# Pairing a minibinder with the strands of a fimbrial adhesion domain

A site built from β-strands poses two chemical problems at once. Its backbone amides and carbonyls need hydrogen-bond partners in register, while the side chains of an incoming strand point alternately to opposite faces and must suit both environments. Here the site belonged to a fimbrial-type adhesion domain-containing protein from Enterobacteriaceae, and its partner was a 68-residue minibinder. All structures and binding effects described here were computed, not measured.

The target: MRISVYSLLIALAVVPYCQAETEAGSGALYFTGNILARSCDVQTSDYDRVINLGDHDRKLFSHSGDVSPSVPLNVTLVNCQLNPGTTNTISMTLEGDGDPDDTTLLQLTDKGNSGTASGIAVEILDNNEQRVALNSDVIKTPMLAGSTPLHPLKLRYRATQNQVTPGKANAILWITLHYEE

The starting binder: SFFLSLVGLFKYYFDKKTKTLYANIIAPRYKDGKFKKREGYIKAKVKNKKEAKKLAKKYKKEFKKKIQ

Predicted starting complex, target first:
């Protein structure tokens, strides 16, 4: 009794075909249709958003938990159109590499390299001065037609150790937006 | 000391009618004392919202590694 080779070939031919429907590239994705109604644009000035937390004397950070003054970070979405039949809600997550001493704080770039500050991380606060935990907290914002300001944030340095060494103290914060249906 | 904080942006959307994931990513790059942006997208057919989220997360992770 011979097993049909056709059954194996048909099964293999059906399984691997999803790759042809994936498109990726550089630049922004523009569509004909209602993509703008389901996705807002980021205001152009926010593309190059550089938030200066300032230069600080090391003496400000004498003990773990010492903080710098906070600096506002406000992001506004534009060209929003509300879509009937959806929640018109945006879910925001703050993401980045967690500091080894406190994973809810944002690790500095080039941590451990010569010339990079040590014993310090970046803290993100909401409008109530409460820490927004990296990689876990979700902030929901109702979409407004036209302009939708995201939940206001503040950034500051926080000492994670009792001794801080001076140096560059740069960080990259990722804002992930999910448009709810 | 001199200090800067960069903001990367990732947005995604799943269109249930067309079963299509749309995502855009804007990543700042700091090199030679200057900030430049890197921008990318993905458009893909996926079975459902769960697979869309999984693919979006994978794309974001791979894009972030590419700019480091």
């Amino acid at each position: 009794m011979r097993i049909s080779v056709y059954s194996l070939l048909i099964a293999l031919a059906v399984v691997p075909y999803c790759q042809a429907e994936t498109e990726a590239g550089s630049g922004a994705l523009y569509f004909t249709g209602n993509i703008l109604a389901r996705s807002c644009d980021v205001q152009t000035s926010d593309y190059d958003r550089v938030i200066n937390l300032g230069d600080h004397d090391r003496k400000l950070f004498s003990h773990s938990g010492d903080v710098s003054p906070s600096v506002p970070l406000n992001v506004t979405l534009v060209n929003c159109q509300l879509n009937p039949g959806t929640t018109n809600t945006i879910s925001m997550t703050l993401e980045g590499d967690g500091d080894p001493d406190d994973t809810t704080l944002l690790q500095l770039t080039d941590k451990g390299n010569s010339g990079t500050a040590s014993g310090i991380a970046v803290e993100i606060l909401d409008n109530n001065e409460q820490r927004v935990a990296l990689n876990s907290d979700v902030i929901k914002t109702p979409m407004l037609a036209g302009s939708t300001p995201l939940h206001p944030l503040k950034l500051r340095y926080r000492a994670t150790q009792n001794q801080v060494t001076p140096g560059k103290a740069n960080a990259i914060l990722w804002i992930t937006l999910h448009y709810e249906e | 000391s001199f200090f800067l904080s960069l903001v990367g942006l990732f947005k995604y959307y799943f269109d249930k009618k067309t079963k299509t994931l749309y995502a855009n990513i804007i990543a700042p790059r700091y090199k030679d004392g200057k900030f430049k942006k890197r921008e990318g997208y993905i458009k893909a057919k996926v079975k459902n919202k769960k697979e869309a989220k999984k693919l979006a997360k994978k794309y974001k992770k791979e894009f972030k590694k590419k700019i480091q």

In the starting model, the binder's first strand ran alongside the target's C-terminal strand, from A171 to Y179. Its third strand paired with the target's E21 to G27 segment, and its second strand and helix touched target W174. Each variant was made from the running best, initially this design, and compared with it.

## Along the binder's first strand

Predicted binding by the F2T/L9R/K45R variant trailed that of the running best. Binder F2 had only grazed the target, L9 had rested against target V42, I175 and L177, and K45 had paired with target E21. The variant could not be placed reliably. Putting a charged arginine among aliphatic side chains was a plausible cost, but no edit was tested alone.

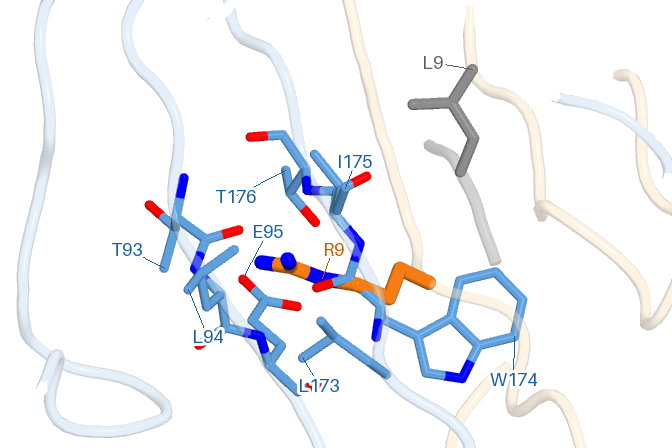
L9R, overlaid on the earlier design's pose near target L173, W174 and I175, with the old side chain gray, the new one orange and target residues blue. Here and below, any dashes link polar atoms that lie close in one sampled model; some don't hold up in repeat predictions, and the text doesn't count them.

For F10L, the computed consequence was a loss in complex formation. Binder F10 had formed backbone hydrogen bonds with target I175 and L177 while lying against T176. Leucine offered the same backbone, yet no dependable complex emerged, suggesting that the broad, flat ring helped seat the strand.

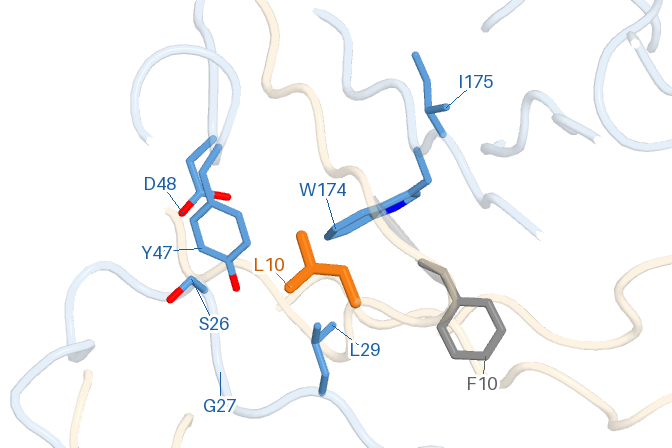
F10L, shown with target L29, Y47, W174 and I175.

Given Y12L, the binder was expected to bind the target worse. Binder Y12 had paired with target L177 and Y179 and covered T176 and H178. The variant's position was uncertain, but leucine may have been a poor substitute for an aromatic face beside the target's histidine.

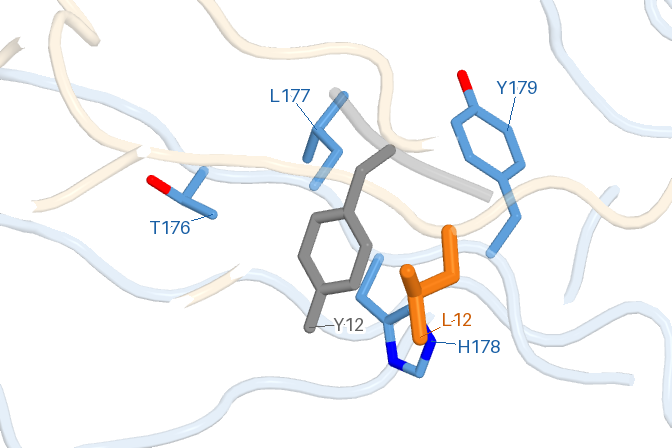
Y12L, overlaid on the earlier design's pose beside target T176 to Y179.

According to the model, F10Q probably lowered affinity. Again there was no trustworthy arrangement to inspect. With both a polar and an aliphatic replacement falling behind, the shape of phenylalanine against target T176 seemed to matter beyond hydrophobicity alone.

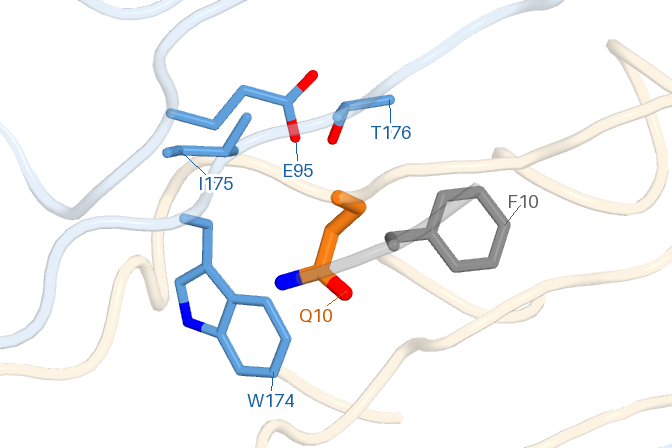
F10Q, overlaid on the earlier design's pose near target E95, W174, I175 and T176.

Modelled binding by the S5A variant surpassed that of the running best, and the edit was carried forward. Binder residue 5 kept its backbone pairing with target I51. Nearby, binder F3 and V7 gained backbone pairing with target L53 and R49, respectively, and farther along, binder Y13 gained a hydrogen bond to target E181. Binder S1 lost its bond to target G167, and binder L9 its contact with target L177. Removing a hydroxyl from largely nonpolar surroundings may have let the strand settle closer.

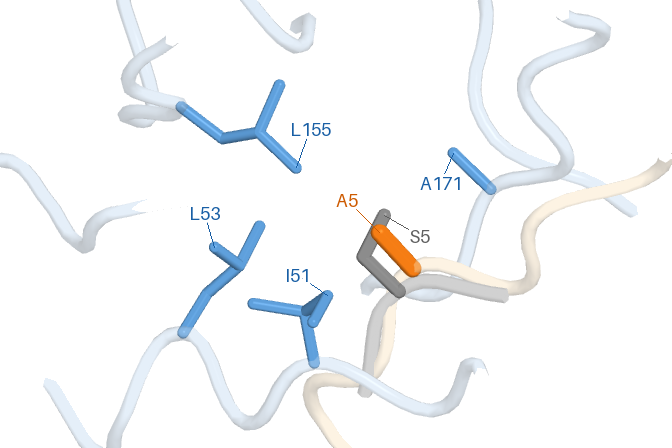
S5A among target I51, L53, L155 and A171.

Y12V/K16L/K60R brought a large predicted loss in complex formation. Binder Y12 had covered target T176 and H178, K16 had scarcely reached target E181, and K60, on the helix, had made a salt bridge with target E95 and a hydrogen bond with T176. No clear binding geometry emerged. The result agreed with the earlier cost of removing the Y12 ring, though the other edits could have contributed.

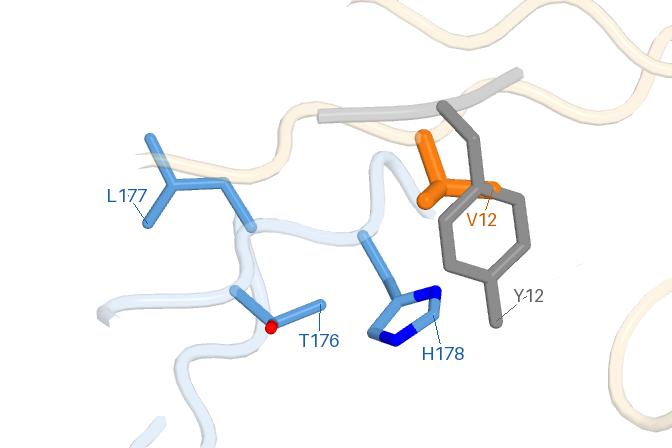
Y12V beside target T176, L177 and H178.

With L4V/Y13N/A23L, the binder was predicted to bind far worse. Binder L4 had leaned on target V50 and N52, Y13 had hydrogen-bonded to target R38 and E181 while resting on Y179, and A23 had made little contact. The variant's placement was unresolved. Asparagine may have been too short to replace tyrosine, but the effects could not be separated.

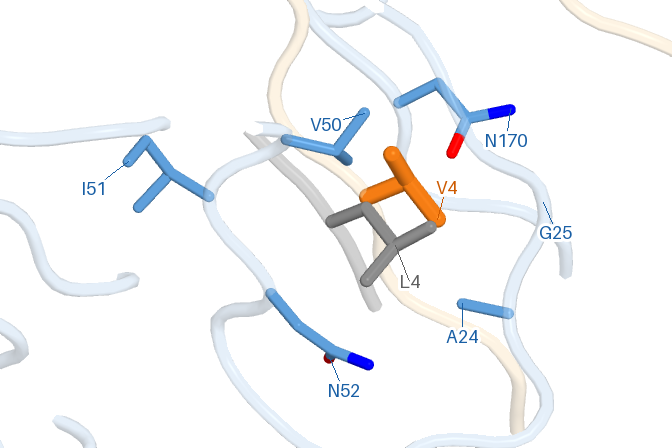
L4V near target V50, I51, N52 and N170.

In the model, L4H greatly boosted affinity, and this variant became the running best. Histidine preserved the backbone bonds to target N170 and A171 and the contact with V50. It traded packing against target N52 for packing and an added hydrogen bond with N170. A ring that can both pack and hydrogen-bond plausibly suited this mixed patch of valine and asparagines.

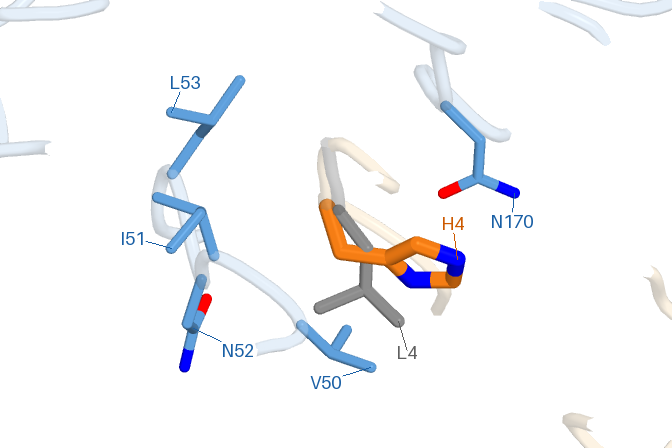
L4H with target V50, N52 and N170.

When F10L was tried on this new background, its predicted binding trailed far behind that of the running best. Binder F10 had still been paired with target I175 and L177 and lying against T176, and its replacement again left no convincing placement. The improvements at binder positions 4 and 5 had apparently not made the ring dispensable.

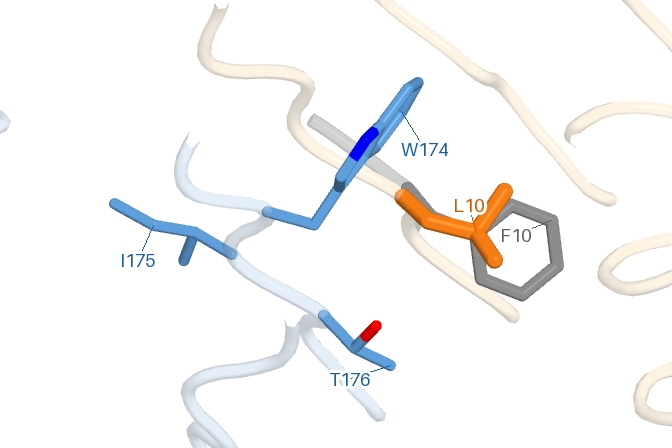
F10L, overlaid on the earlier design's pose beside target W174, I175 and T176.

## The binder's second and third strands

The computed consequence of Y41E was a large loss in binding. Binder Y41, in the third strand, had lain across target E23, A24 and G25, hydrogen-bonding to E23 and pairing with the G25 backbone. Glutamate held no consistent contact, the binder shifted, and its K43 lost backbone pairing with target E23. Loss of the ring and repulsion from that target glutamate were both plausible causes.

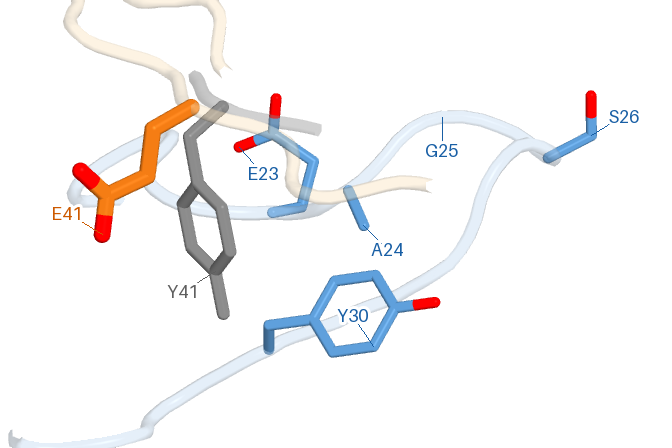
Y41E near target E23, A24 and G25.

Given K43E, the binder was expected to bind far worse. Binder K43 had paired with the backbone of target E23, whereas glutamate merely brushed target P16 in a shifted complex. Binder Y41 also lost its pairing with target G25 and its packing on E23 and A24. Although the original bond used only backbone atoms, reversing the charge beside an acidic segment may have pushed the strands apart.

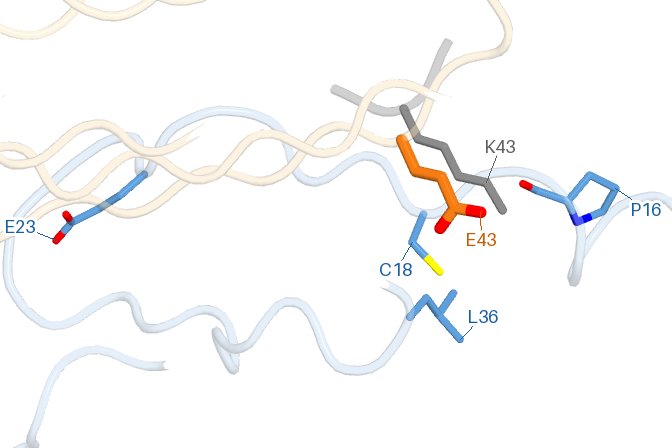
K43E with target P16, C18 and E23.

By the model's estimate, I25L sharply lowered affinity. Either side chain, projecting from the second strand, touched target W174. With leucine, however, the binder moved, its H4 lost packing on target N170, and its Y41 lost pairing with target G25. The local contact did not explain the loss, though β-branched isoleucine generally favors strands and may have steadied the binder's sheet.

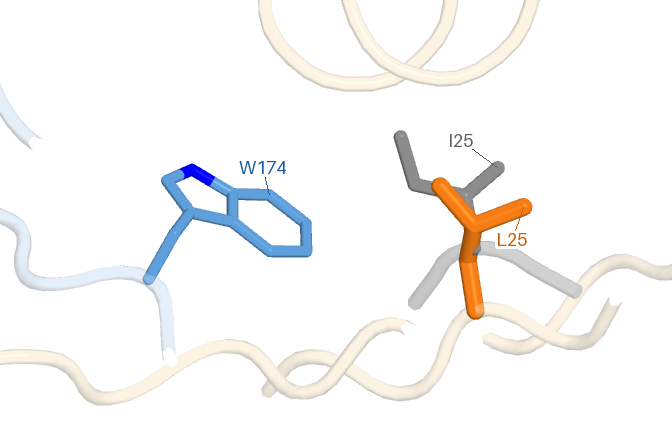
I25L beside target W174.

## The two ends of the first strand

Predicted binding by the F3Y variant fell behind that of the running best. In the loop leading into the first strand, tyrosine retained the pairing with target L53 and the contacts with G54 and D55, and also reached Y157 and A169. Its backbone hydrogen bond to target N170 disappeared, however. The extra packing may have come at the expense of backbone alignment.

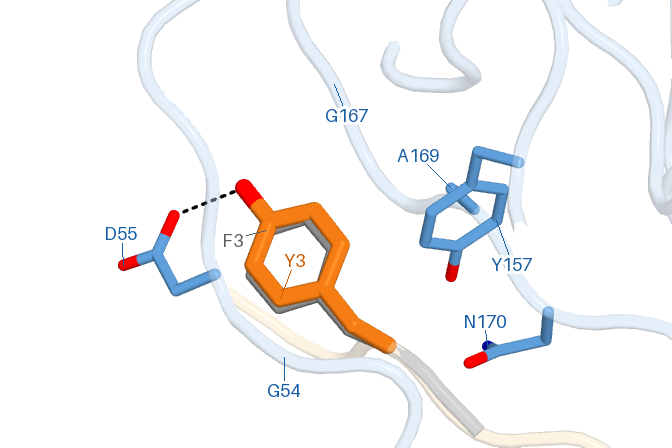
F3Y among target G54, D55, Y157, A169 and N170.

For F3A/A5H/L9W, the modelled result was a large loss in complex formation. Binder A3 touched target Y157 but gave up the bonds to L53 and N170. Binder H5 gained hydrogen bonds to target Y157 and A171, and binder W9 extended to target V75 and L150. Meanwhile, binder H4 and V7 lost packing on target N170 and L73, respectively. The bulkier residues may have strained the fit despite their new contacts, though no single edit could be blamed.

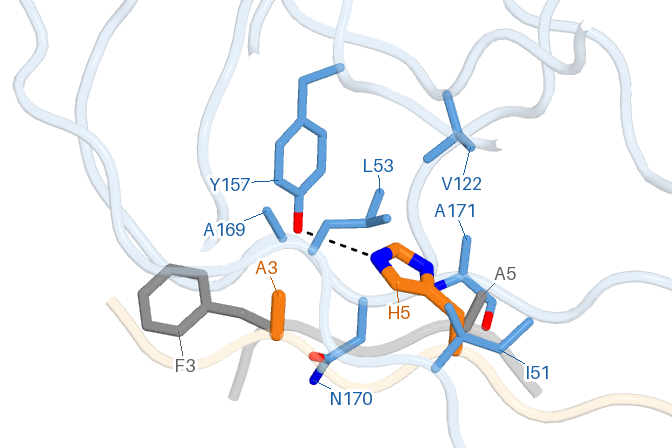
A5H and F3A near target I51, L53, Y157, N170 and A171.

With D15N, the binder was predicted to bind worse. At the far end of the first strand, binder D15 had formed a salt bridge with target R38 while sitting near the negative E181. Neutral asparagine removed both the attraction and the repulsion, leaving only a glancing contact with target E181. The salt bridge apparently mattered more.

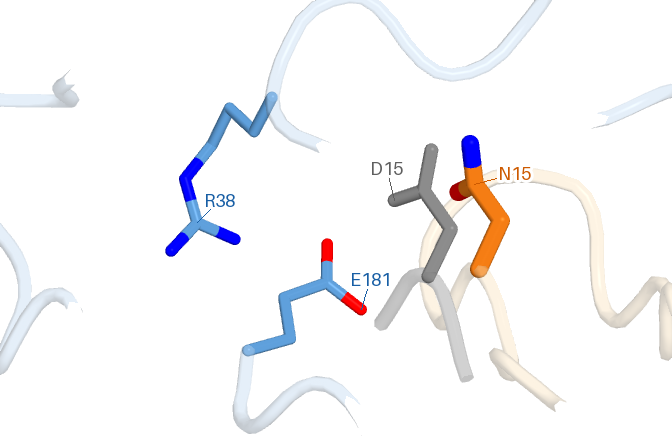
D15N with target R38 and E181.

According to the model, F2E/F3N/L6N probably boosted affinity, and all three edits entered the running best. Binder E2 had little contact, giving up phenylalanine's packing on target K168 and pairing with A169. Binder N3 kept the pairing with target L53 and made hydrogen bonds to D55 and the A169 backbone. Binder N6 stayed paired with target A171 and L173 but no longer touched V50. Elsewhere, binder A5 and P28 gained packing on target L53 and I172, respectively, while binder H4 stopped packing on target N170. The polar bonds at position 3 offered a reasonable explanation, but F3N was never isolated.

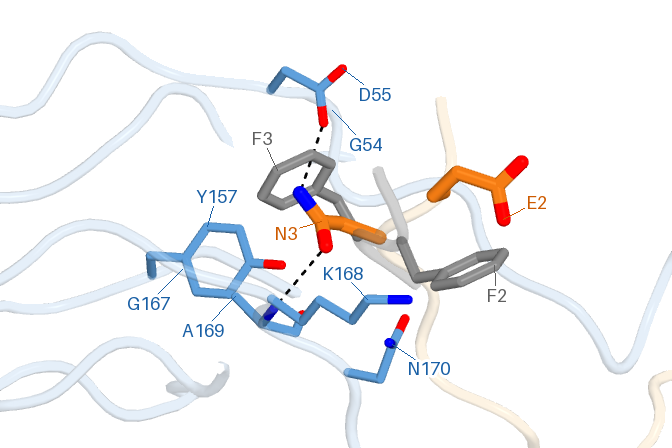
F3N and F2E near target D55, K168, A169 and N170.

## The second strand and its adjoining loop

Computed binding by the P28D variant lagged far behind that of the running best. Binder P28 had nestled against target I172 and W174. Aspartate instead contacted target R49 and formed a salt bridge with it. That ion pair seemingly could not repay the lost nonpolar contact, and removing proline may also have loosened the loop.

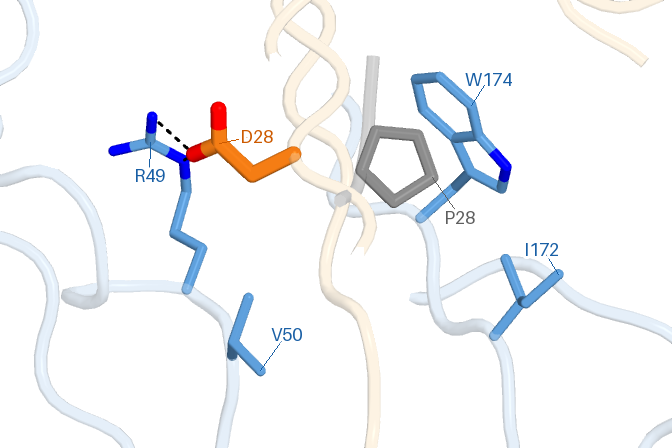
P28D with target R49, I172 and W174.

A23R led to a large predicted loss in complex formation. Binder A23 had only skimmed target L29, and arginine found no lasting partner on the target. Binder Y41, however, lost its hydrogen bond to target E23, its packing on A24 and its pairing with G25. The long, charged side chain may have acted indirectly by disturbing the neighboring third strand.

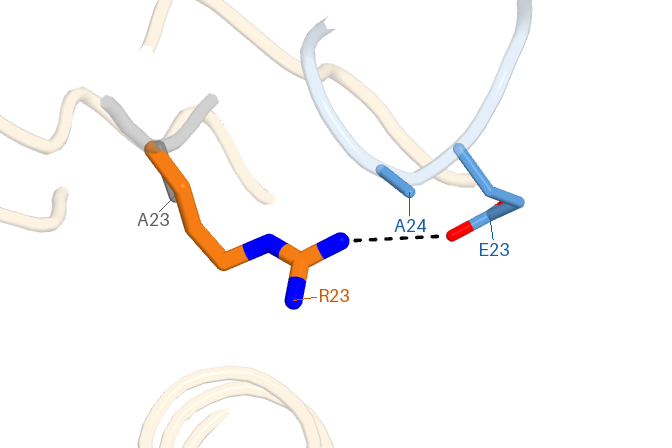
A23R shown with target E23 and A24.

## The interface as a whole

The overall best design carried F2E/F3N/L4H/S5A/L6N. It was predicted to bind far better than the starting design, and its interface was modelled with confidence.

Its sequence: SENHANVGLFKYYFDKKTKTLYANIIAPRYKDGKFKKREGYIKAKVKNKKEAKKLAKKYKKEFKKKIQ

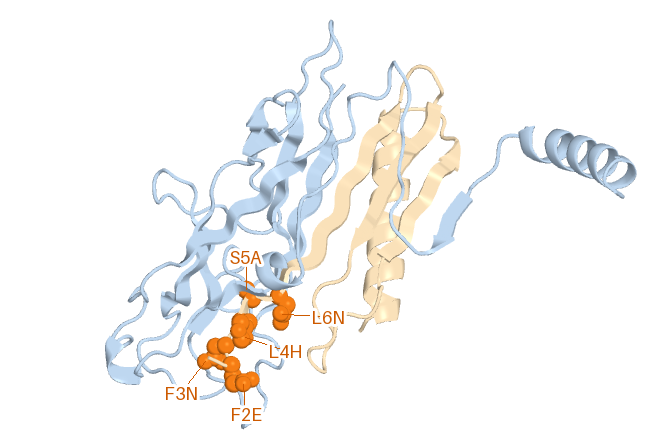
The whole final complex, with the target pale blue, the binder pale orange and the side chains that differ from the start as orange spheres.

The predictions favored a binder strand paired through its backbone along target A171 to Y179. Aromatic rings at binder positions 10 and 12 were preferred over leucine beside target T176 and H178, and an acid at binder position 15 suited target R38. Binder L9, Y13 and K60 supplied aliphatic packing, aromatic packing and a salt bridge, respectively, although they were edited only in combinations.

At the strand's beginning, the predictions favored histidine at binder position 4 and a small, nonpolar alanine at 5. In the final model the histidine rested on target V50, I51 and N52 without its added bond to N170, so that bond may not have been its whole advantage. Polar residues at binder positions 2, 3 and 6 were favored as a set.

Beyond that strand, the preferred binder kept β-branched I25 and nonpolar P28 against target W174, aromatic Y41 and basic K43 beside target E23, and a small residue at its own position 23. The predictions argued against placing acids opposite the target's E23 segment, trading packing at target I172 and W174 for a salt bridge, or treating hydrophobic side chains as interchangeable.